# Fitting an antibody to Deinococcus dihydrodiol dehydrogenase

This site on Deinococcus dihydrodiol dehydrogenase poses a mixed chemical problem: arginines line its strands, a helix displays tryptophan beside glutamate, and proline-bearing loops expose their backbone. An antibody Fv must negotiate charge, shape and hydrogen bonding together.

The target, possibly one domain of the protein: MTGEVRRPLVHIPGDAVGGGLRVDVLRDGQVRVRALPSGPDLLTGTLEEAAVLAGMLPGLSPAVLEALDWELGLMGLRGEGG

The starting Fv: VH: QVQLVQSGAEVKKPGSSVKVSCKASGYTITDGPIHWVRQAPGQGLEWMGWINPQRGTAQYNEKFKGRVTITADKSTSTAYMELSSLRSEDTAVYYCARGKNNFDYWGQGTTVTVSS VL: DIQMTQSPSSLSASVGDRVTITCKASQNIDDELAWYQQKPGKAPKSLISSATTLQSGVPSRFSGSGSGTDFTLTISSLQPEDFATYFCQQYVSLPYTFGQGTKVEIK

In silico complex, binder last:
Amino acid sequence: MTGEVRRPLVHIPGDAVGGGLRVDVLRDGQVRVRALPSGPDLLTGTLEEAAVLAGMLPGLSPAVLEALDWELGLMGLRGEGG
Amino acid sequence: QVQLVQSGAEVKKPGSSVKVSCKASGYTITDGPIHWVRQAPGQGLEWMGWINPQRGTAQYNEKFKGRVTITADKSTSTAYMELSSLRSEDTAVYYCARGKNNFDYWGQGTTVTVSS
Amino acid sequence: DIQMTQSPSSLSASVGDRVTITCKASQNIDDELAWYQQKPGKAPKSLISSATTLQSGVPSRFSGSGSGTDFTLTISSLQPEDFATYFCQQYVSLPYTFGQGTKVEIK
Repeated sequence: MTGEVRRPLVHIPGDAVGGGLRVDVLRDGQVRVRALPSGPDLLTGTLEEAAVLAGMLPGLSPAVLEALDWELGLMGLRGEGG
Repeated sequence: QVQLVQSGAEVKKPGSSVKVSCKASGYTITDGPIHWVRQAPGQGLEWMGWINPQRGTAQYNEKFKGRVTITADKSTSTAYMELSSLRSEDTAVYYCARGKNNFDYWGQGTTVTVSS
Repeated sequence: DIQMTQSPSSLSASVGDRVTITCKASQNIDDELAWYQQKPGKAPKSLISSATTLQSGVPSRFSGSGSGTDFTLTISSLQPEDFATYFCQQYVSLPYTFGQGTKVEIK
């Protein structure tokens, strides 16, 4: 269990092309993107770092990547992450 | 307070189309996806699809692909679901719903009856 | 598609009883499971998300447990307003799918 979750945030469902994601905000303010189900952490970083790196994640469907981009954008508008 | 208010009941003939609206208030419609879920009489719930209202992009349950179209109008905070080529088995209550992890807000439901 | 199977399909119980409803997923869904309550003529009401997280305003007599494929909803002391149909739902992958429902009736 890496990093204590400050807030469980978003589950982005998988589709026929590829698996889904979970996005959390950790107690230290970092954003963690984890593959679903039971997958590894794909990235952990500041919201800004996560937004840049999210577009580079391999093996995810375009719909999942779009949803991730949208959720990271919403987190920025709400002042979440760190 | 967050509310999802749907358009009224409809009676349709087989082969026609129905378009149900879902007006959101108490939040910005672009804050999260809008889902459509239906329930046939005496039966369980069936997810039809969802839309990202900010981009206007939708994903559909393959069961309905080709017959369902989900759209959103940001300026009126309203989502729409249109189901074409209606059959008697499409008789159901149609719900719009919102939520990121689960559906925490639901419209009141729109009854669509498809009969000859 | 991930199949969600509830049991029992219906049960009869008295006020004050402990009620347990199970939900089984056809494949691992981690903890991405919600429970809903639905009364006749009404939209479903969210009770639990993430398998165990009680939603705001839901009485503490409701609890959820499980992860992976086997999940349980428990009502510790059934109240008159709890007679309803209960559904589980996975949200790990599209299409989202629901269990067939469990009707809880007055004995």

Numbering is sequential along each chain. Residues marked heavy or light are the antibody's; the rest are the target's. Each step mutates the incumbent, the best design so far. Every structure, gain, loss and tie here is computed rather than measured.

## Light L94V and Y96T

What do smaller side chains do in CDR-L3? The design ranks far worse. Both original residues rest against P13, and light L94 shares a backbone hydrogen bond with G14. The variant cannot be placed reliably, perhaps because the proline loses its cover.

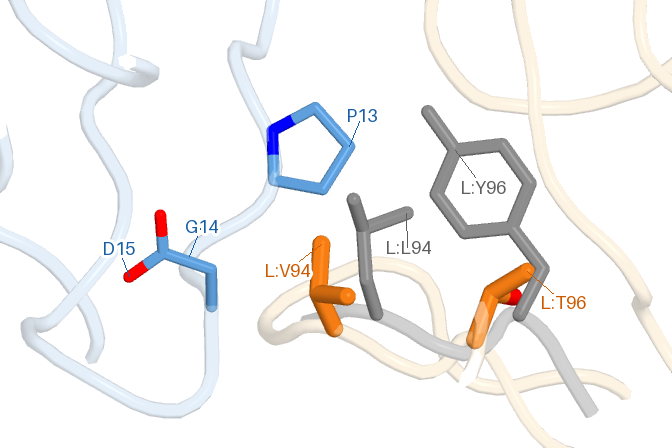
Light L94V and Y96T beside P13, G14 and D15, with old side chains gray, new ones orange and target residues blue. These views use one predicted model apiece and draw its polar contacts as dashes; a bond that most other predictions lack is treated as absent in the text.

## Light D31S and Y96P

How do serine in CDR-L1 and proline in CDR-L3 fare? Predicted affinity is far lower, and the binding arrangement is uncertain. The mutations remove the acid paired with R22 and the ring against P13; either could be responsible.

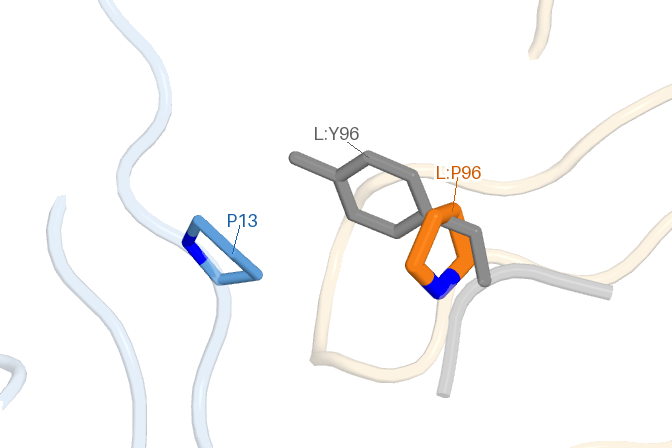
Light Y96P near P13, with the variant laid onto the earlier pose.

## Heavy W50F

Does ring size matter here in CDR-H2? The ranking hardly moves. Tryptophan leans on P13, while phenylalanine keeps no consistent contact, suggesting that this contact is dispensable. The incumbent stays.

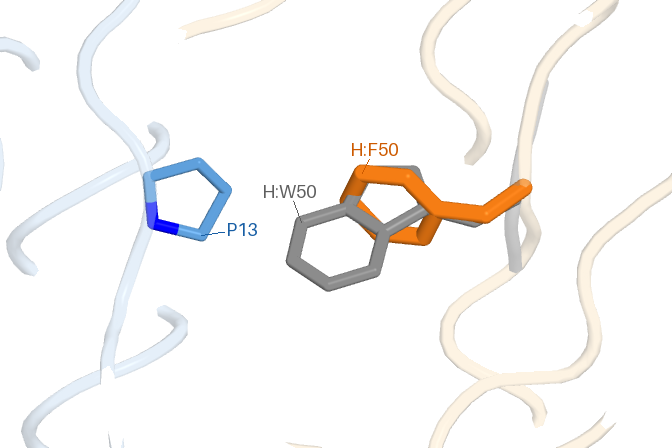
Heavy W50F near P13.

## Light N28I and S93T

What follows from two β-branched residues? They outperform the start in silico and are kept. Light I28 gives up a hydrogen bond to S38 and merely grazes P37; light T93 brushes P13, G14 and D15, where serine lay against G14. Light D30 trades contacts with P37 and the S38 backbone for an R34 salt bridge. These exchanges do not clearly explain the gain.

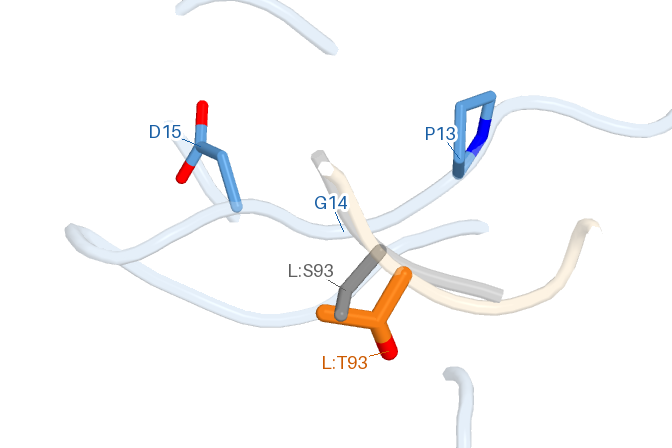
Light S93T beside P13, G14 and D15.

## Light D31E

What does one extra methylene do in CDR-L1? Predicted affinity is far higher, making this the incumbent. Aspartate pairs with R22, whereas glutamate reaches R34. Light D30 releases R34 and returns to P37 and the S38 backbone. The longer acid plausibly frees its neighbor for that job, outweighing some lost contact with H11.

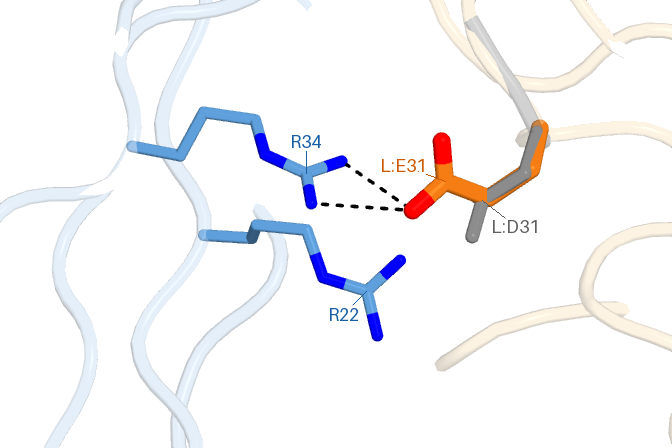
Light D31E with R22 and R34, the old binder laid onto the new pose.

## Heavy N52R, R55Y and N101T

How does reworking CDR-H2 and CDR-H3 turn out? The design ranks better, and all three mutations carry forward. Heavy 52 trades packing on W70 for a salt bridge to E71, tyrosine replaces arginine against W70, and heavy T101 settles on H11, which asparagine only skimmed. Charge pairing and closer packing may both contribute.

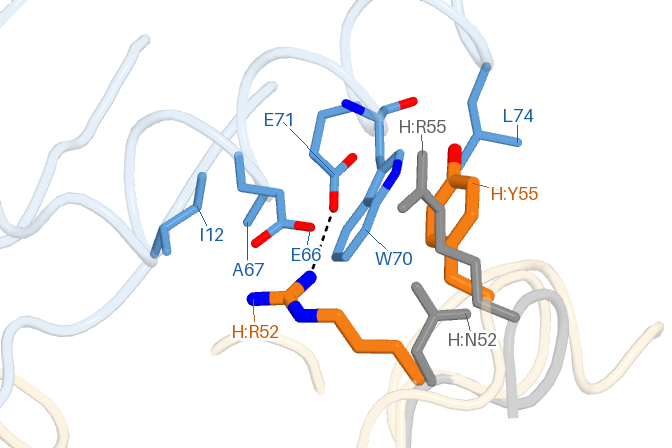
Heavy R55Y and N52R among E66, A67, W70, E71 and L74.

## Heavy Y55R, light S50D and light V92I

What comes of two new charges and a larger aliphatic residue? The result is roughly a tie, so the incumbent remains. Heavy R55 bridges to E66 while still covering W70, light D50 pairs with the R22 that serine only brushed, and light I92 preserves valine's contacts. But salt bridges disappear from heavy K100 to E71, light E31 to R22 and light E32 to R34, so the gains may simply offset losses.

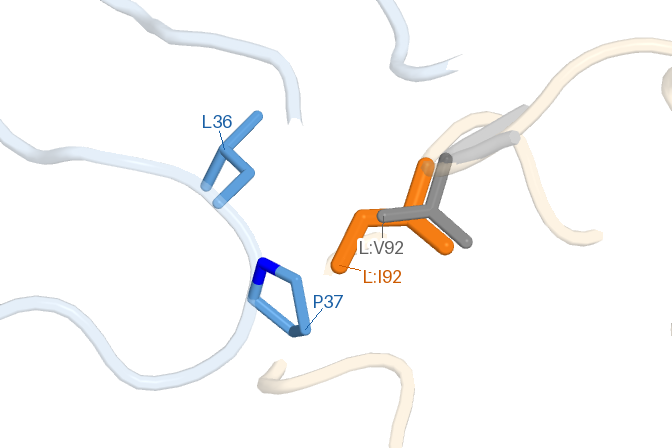
Light V92I beside L36 and P37.

## Heavy T57V

What if a methyl replaces this CDR-H2 hydroxyl? The design underperforms in silico. Valine packs against W70, where threonine has no lasting contact. Across the interface, however, light E32 loses its R34 salt bridge and light D30 shifts from the S38 backbone to R34. Why so distant a change follows is unclear.

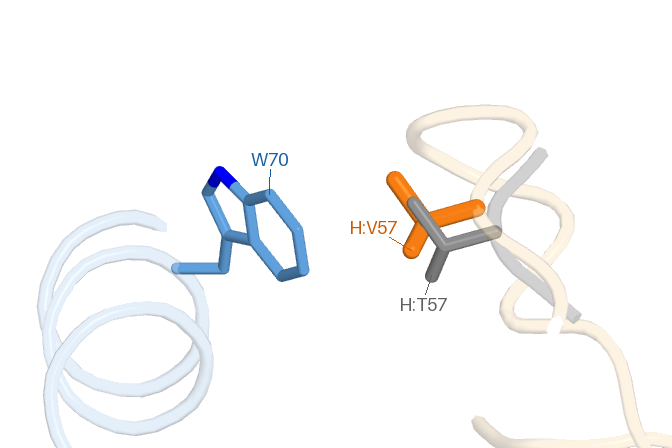
Heavy T57V beside W70.

## Light T93D

How does an acid fare in CDR-L3? It ranks far worse, and no dependable placement emerges. Threonine sits against D15, so aspartate would probably bring two negative charges together.

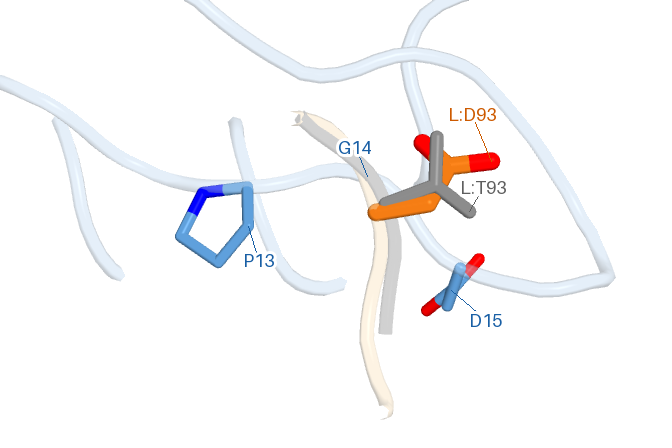
Light T93D near P13, G14 and D15.

## Heavy Y55R, light E31D and light T93S

What happens when three positions revert to their starting residues? Predicted affinity is lower. Heavy R55 keeps the W70 contact, but light S93 only skims the loop around D15. Light D31 hardly reaches R22, whereas the incumbent's glutamate now bridges both R22 and R34. Light D30 again leaves P37 and S38 for R34, consistent with the earlier effect of acid length.

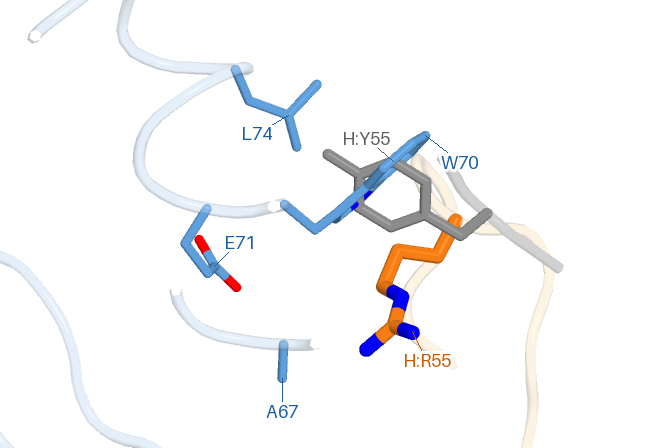
Heavy Y55R among A67, W70, E71 and L74.

## Light D30W and T93I

What do two hydrophobic replacements bring? The pair underperforms by a wide margin in silico. Tryptophan lies on R34 and S38 and hydrogen-bonds to the P37 backbone, replacing aspartate's bond to the S38 backbone. Isoleucine contacts G14 and P37 instead of D15. Light E32 loses its R34 salt bridge, so the added bulk may disturb the charge network.

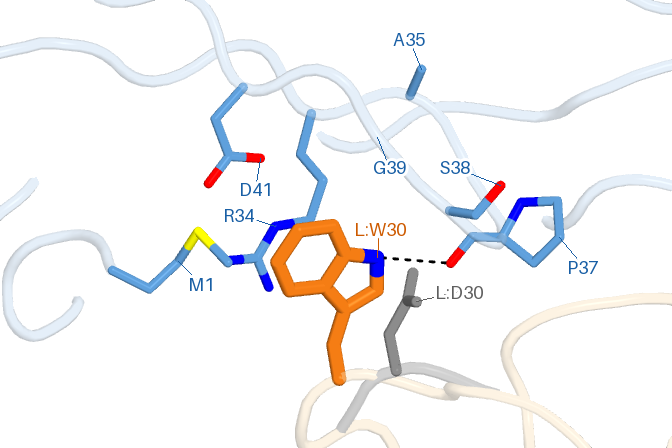
Light D30W near R34, A35, P37, S38 and G39.

## Light D30E and Y96V

How does a longer acid combine with a smaller CDR-L3 residue? The design ranks far worse, with its position on the target unresolved. Aspartate's fit at P37 and S38 and tyrosine's at P13 are both altered. Every replacement of light Y96 has fared badly, though always alongside another mutation.

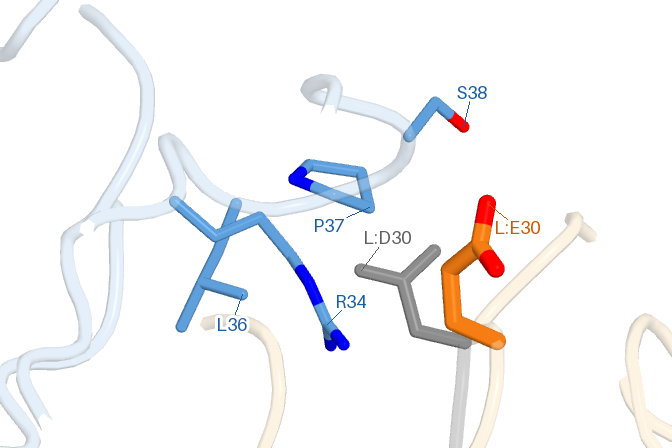
Light D30E near R34, L36, P37 and S38, with the variant laid onto the earlier pose.

## Heavy T101S and light E32R

What does a charge reversal do alongside a trimmed threonine? Predicted affinity is lower. Light E32 hydrogen-bonds to H11 and bridges R22 and R34; arginine instead finds D15 and A63 in a different pose. Heavy 101 moves from H11 to a backbone hydrogen bond with E66. Repulsion from the target's arginines may drive the shift.

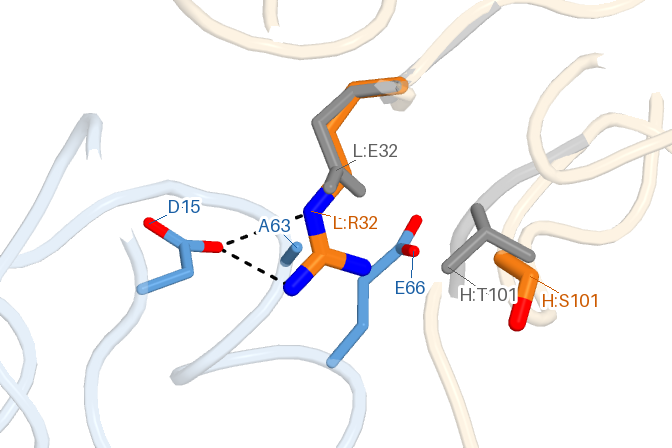
Light E32R and heavy T101S with D15, A63 and E66, the old binder laid onto the new pose.

## Light S50G, Y91L and L94F

What if CDR-L3 trades an aromatic between positions while CDR-L2 gains glycine? The combination ranks far worse. Light F94 retains leucine's P13 and G14 contacts, but light L91 only grazes H11, against which tyrosine packs. Light G50 loses a faint R22 contact, and light E31 its R22 salt bridge. Poorer cover of H11 is one possible cause.

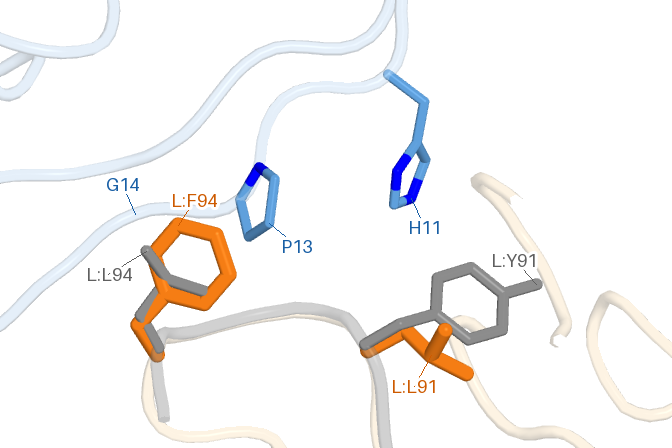
Light L94F and Y91L beside H11, P13 and G14.

## Light E32Y and L94F

How do two added aromatics fare? Predicted affinity is much lower. Light Y32 packs against H11, R22 and L36 and hydrogen-bonds to R22, but cannot replace glutamate's salt bridges; light E31 also loses R34. Light F94 again keeps its contacts, so lost charge pairing is the more visible explanation, though phenylalanine may share the blame.

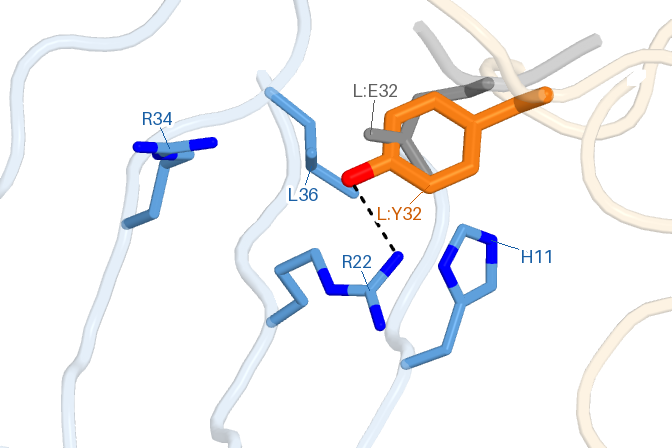
Light E32Y among H11, R22, R34 and L36.

## Light E32D and Y91F

What about removing just a methylene and a hydroxyl? The design underperforms in silico. Light D32 keeps the R22 salt bridge but loses R34 and H11, while light 91 exchanges packing on H11 for a backbone hydrogen bond. Light D30 again abandons P37 and the S38 backbone and pairs with R34, suggesting that reach matters here too.

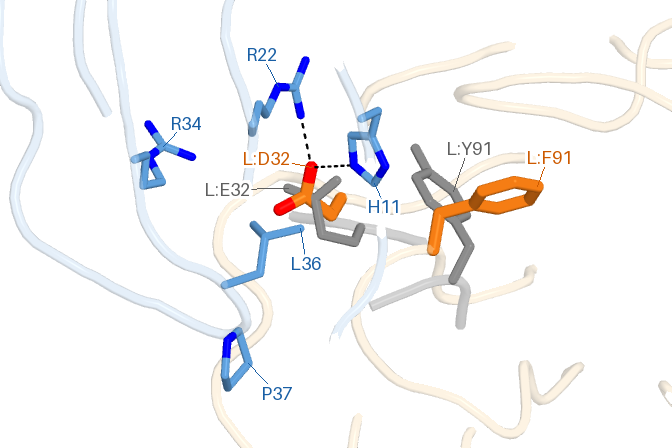
Light E32D and Y91F near H11, R22, R34, L36 and P37.

## What this target wants

The best design is the incumbent from step 6, carrying heavy N52R, R55Y and N101T with light N28I, D31E and S93T. It ranks far better than the start, and its interface is modelled with confidence.

Its sequences: VH: QVQLVQSGAEVKKPGSSVKVSCKASGYTITDGPIHWVRQAPGQGLEWMGWIRPQYGTAQYNEKFKGRVTITADKSTSTAYMELSSLRSEDTAVYYCARGKTNFDYWGQGTTVTVSS VL: DIQMTQSPSSLSASVGDRVTITCKASQIIDEELAWYQQKPGKAPKSLISSATTLQSGVPSRFSGSGSGTDFTLTISSLQPEDFATYFCQQYVTLPYTFGQGTKVEIK

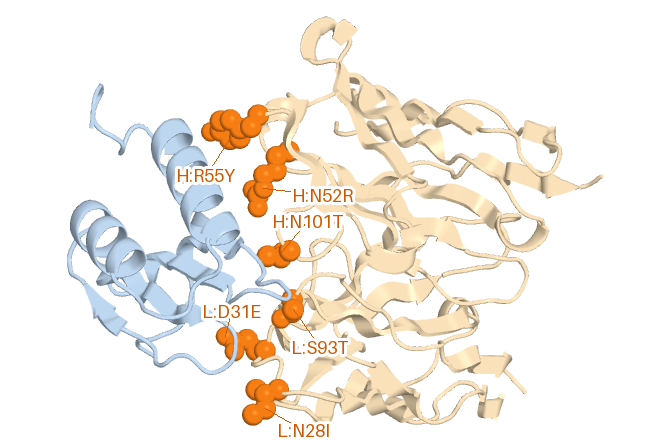
The final complex, with the target pale blue, the binder pale orange and side chains differing from the start as orange spheres.

The predictions favor acids of the right length in CDR-L1. Glutamates at light 31 and 32 engage R22 and R34, leaving light D30 to fit P37 and S38. The strongest isolated gain comes from light D31E.

In CDR-L3, they favor uncharged side chains: light Y91 against H11, light V92 against L36 and P37, light T93 beside D15, and light L94 and Y96 around P13. The backbones of light 92 and 94 hydrogen-bond to G14.

On the helix, the favored design pairs heavy R52 and K100 with E71, and sets heavy Y55 against W70 and heavy Q54 against L74. Heavy T101 adds packing on H11, while heavy 50 accepts either tryptophan or phenylalanine.

The predictions argue against an acid at light 93 and valine at heavy 57. With less certainty, because the mutations came in groups, they also discourage shortening or neutralizing the two glutamates, reversing the charge at light 32, enlarging light 30 or 94, and removing the rings at light 91 and 96. An added contact can cost existing ones, so judge each mutation across the whole interface.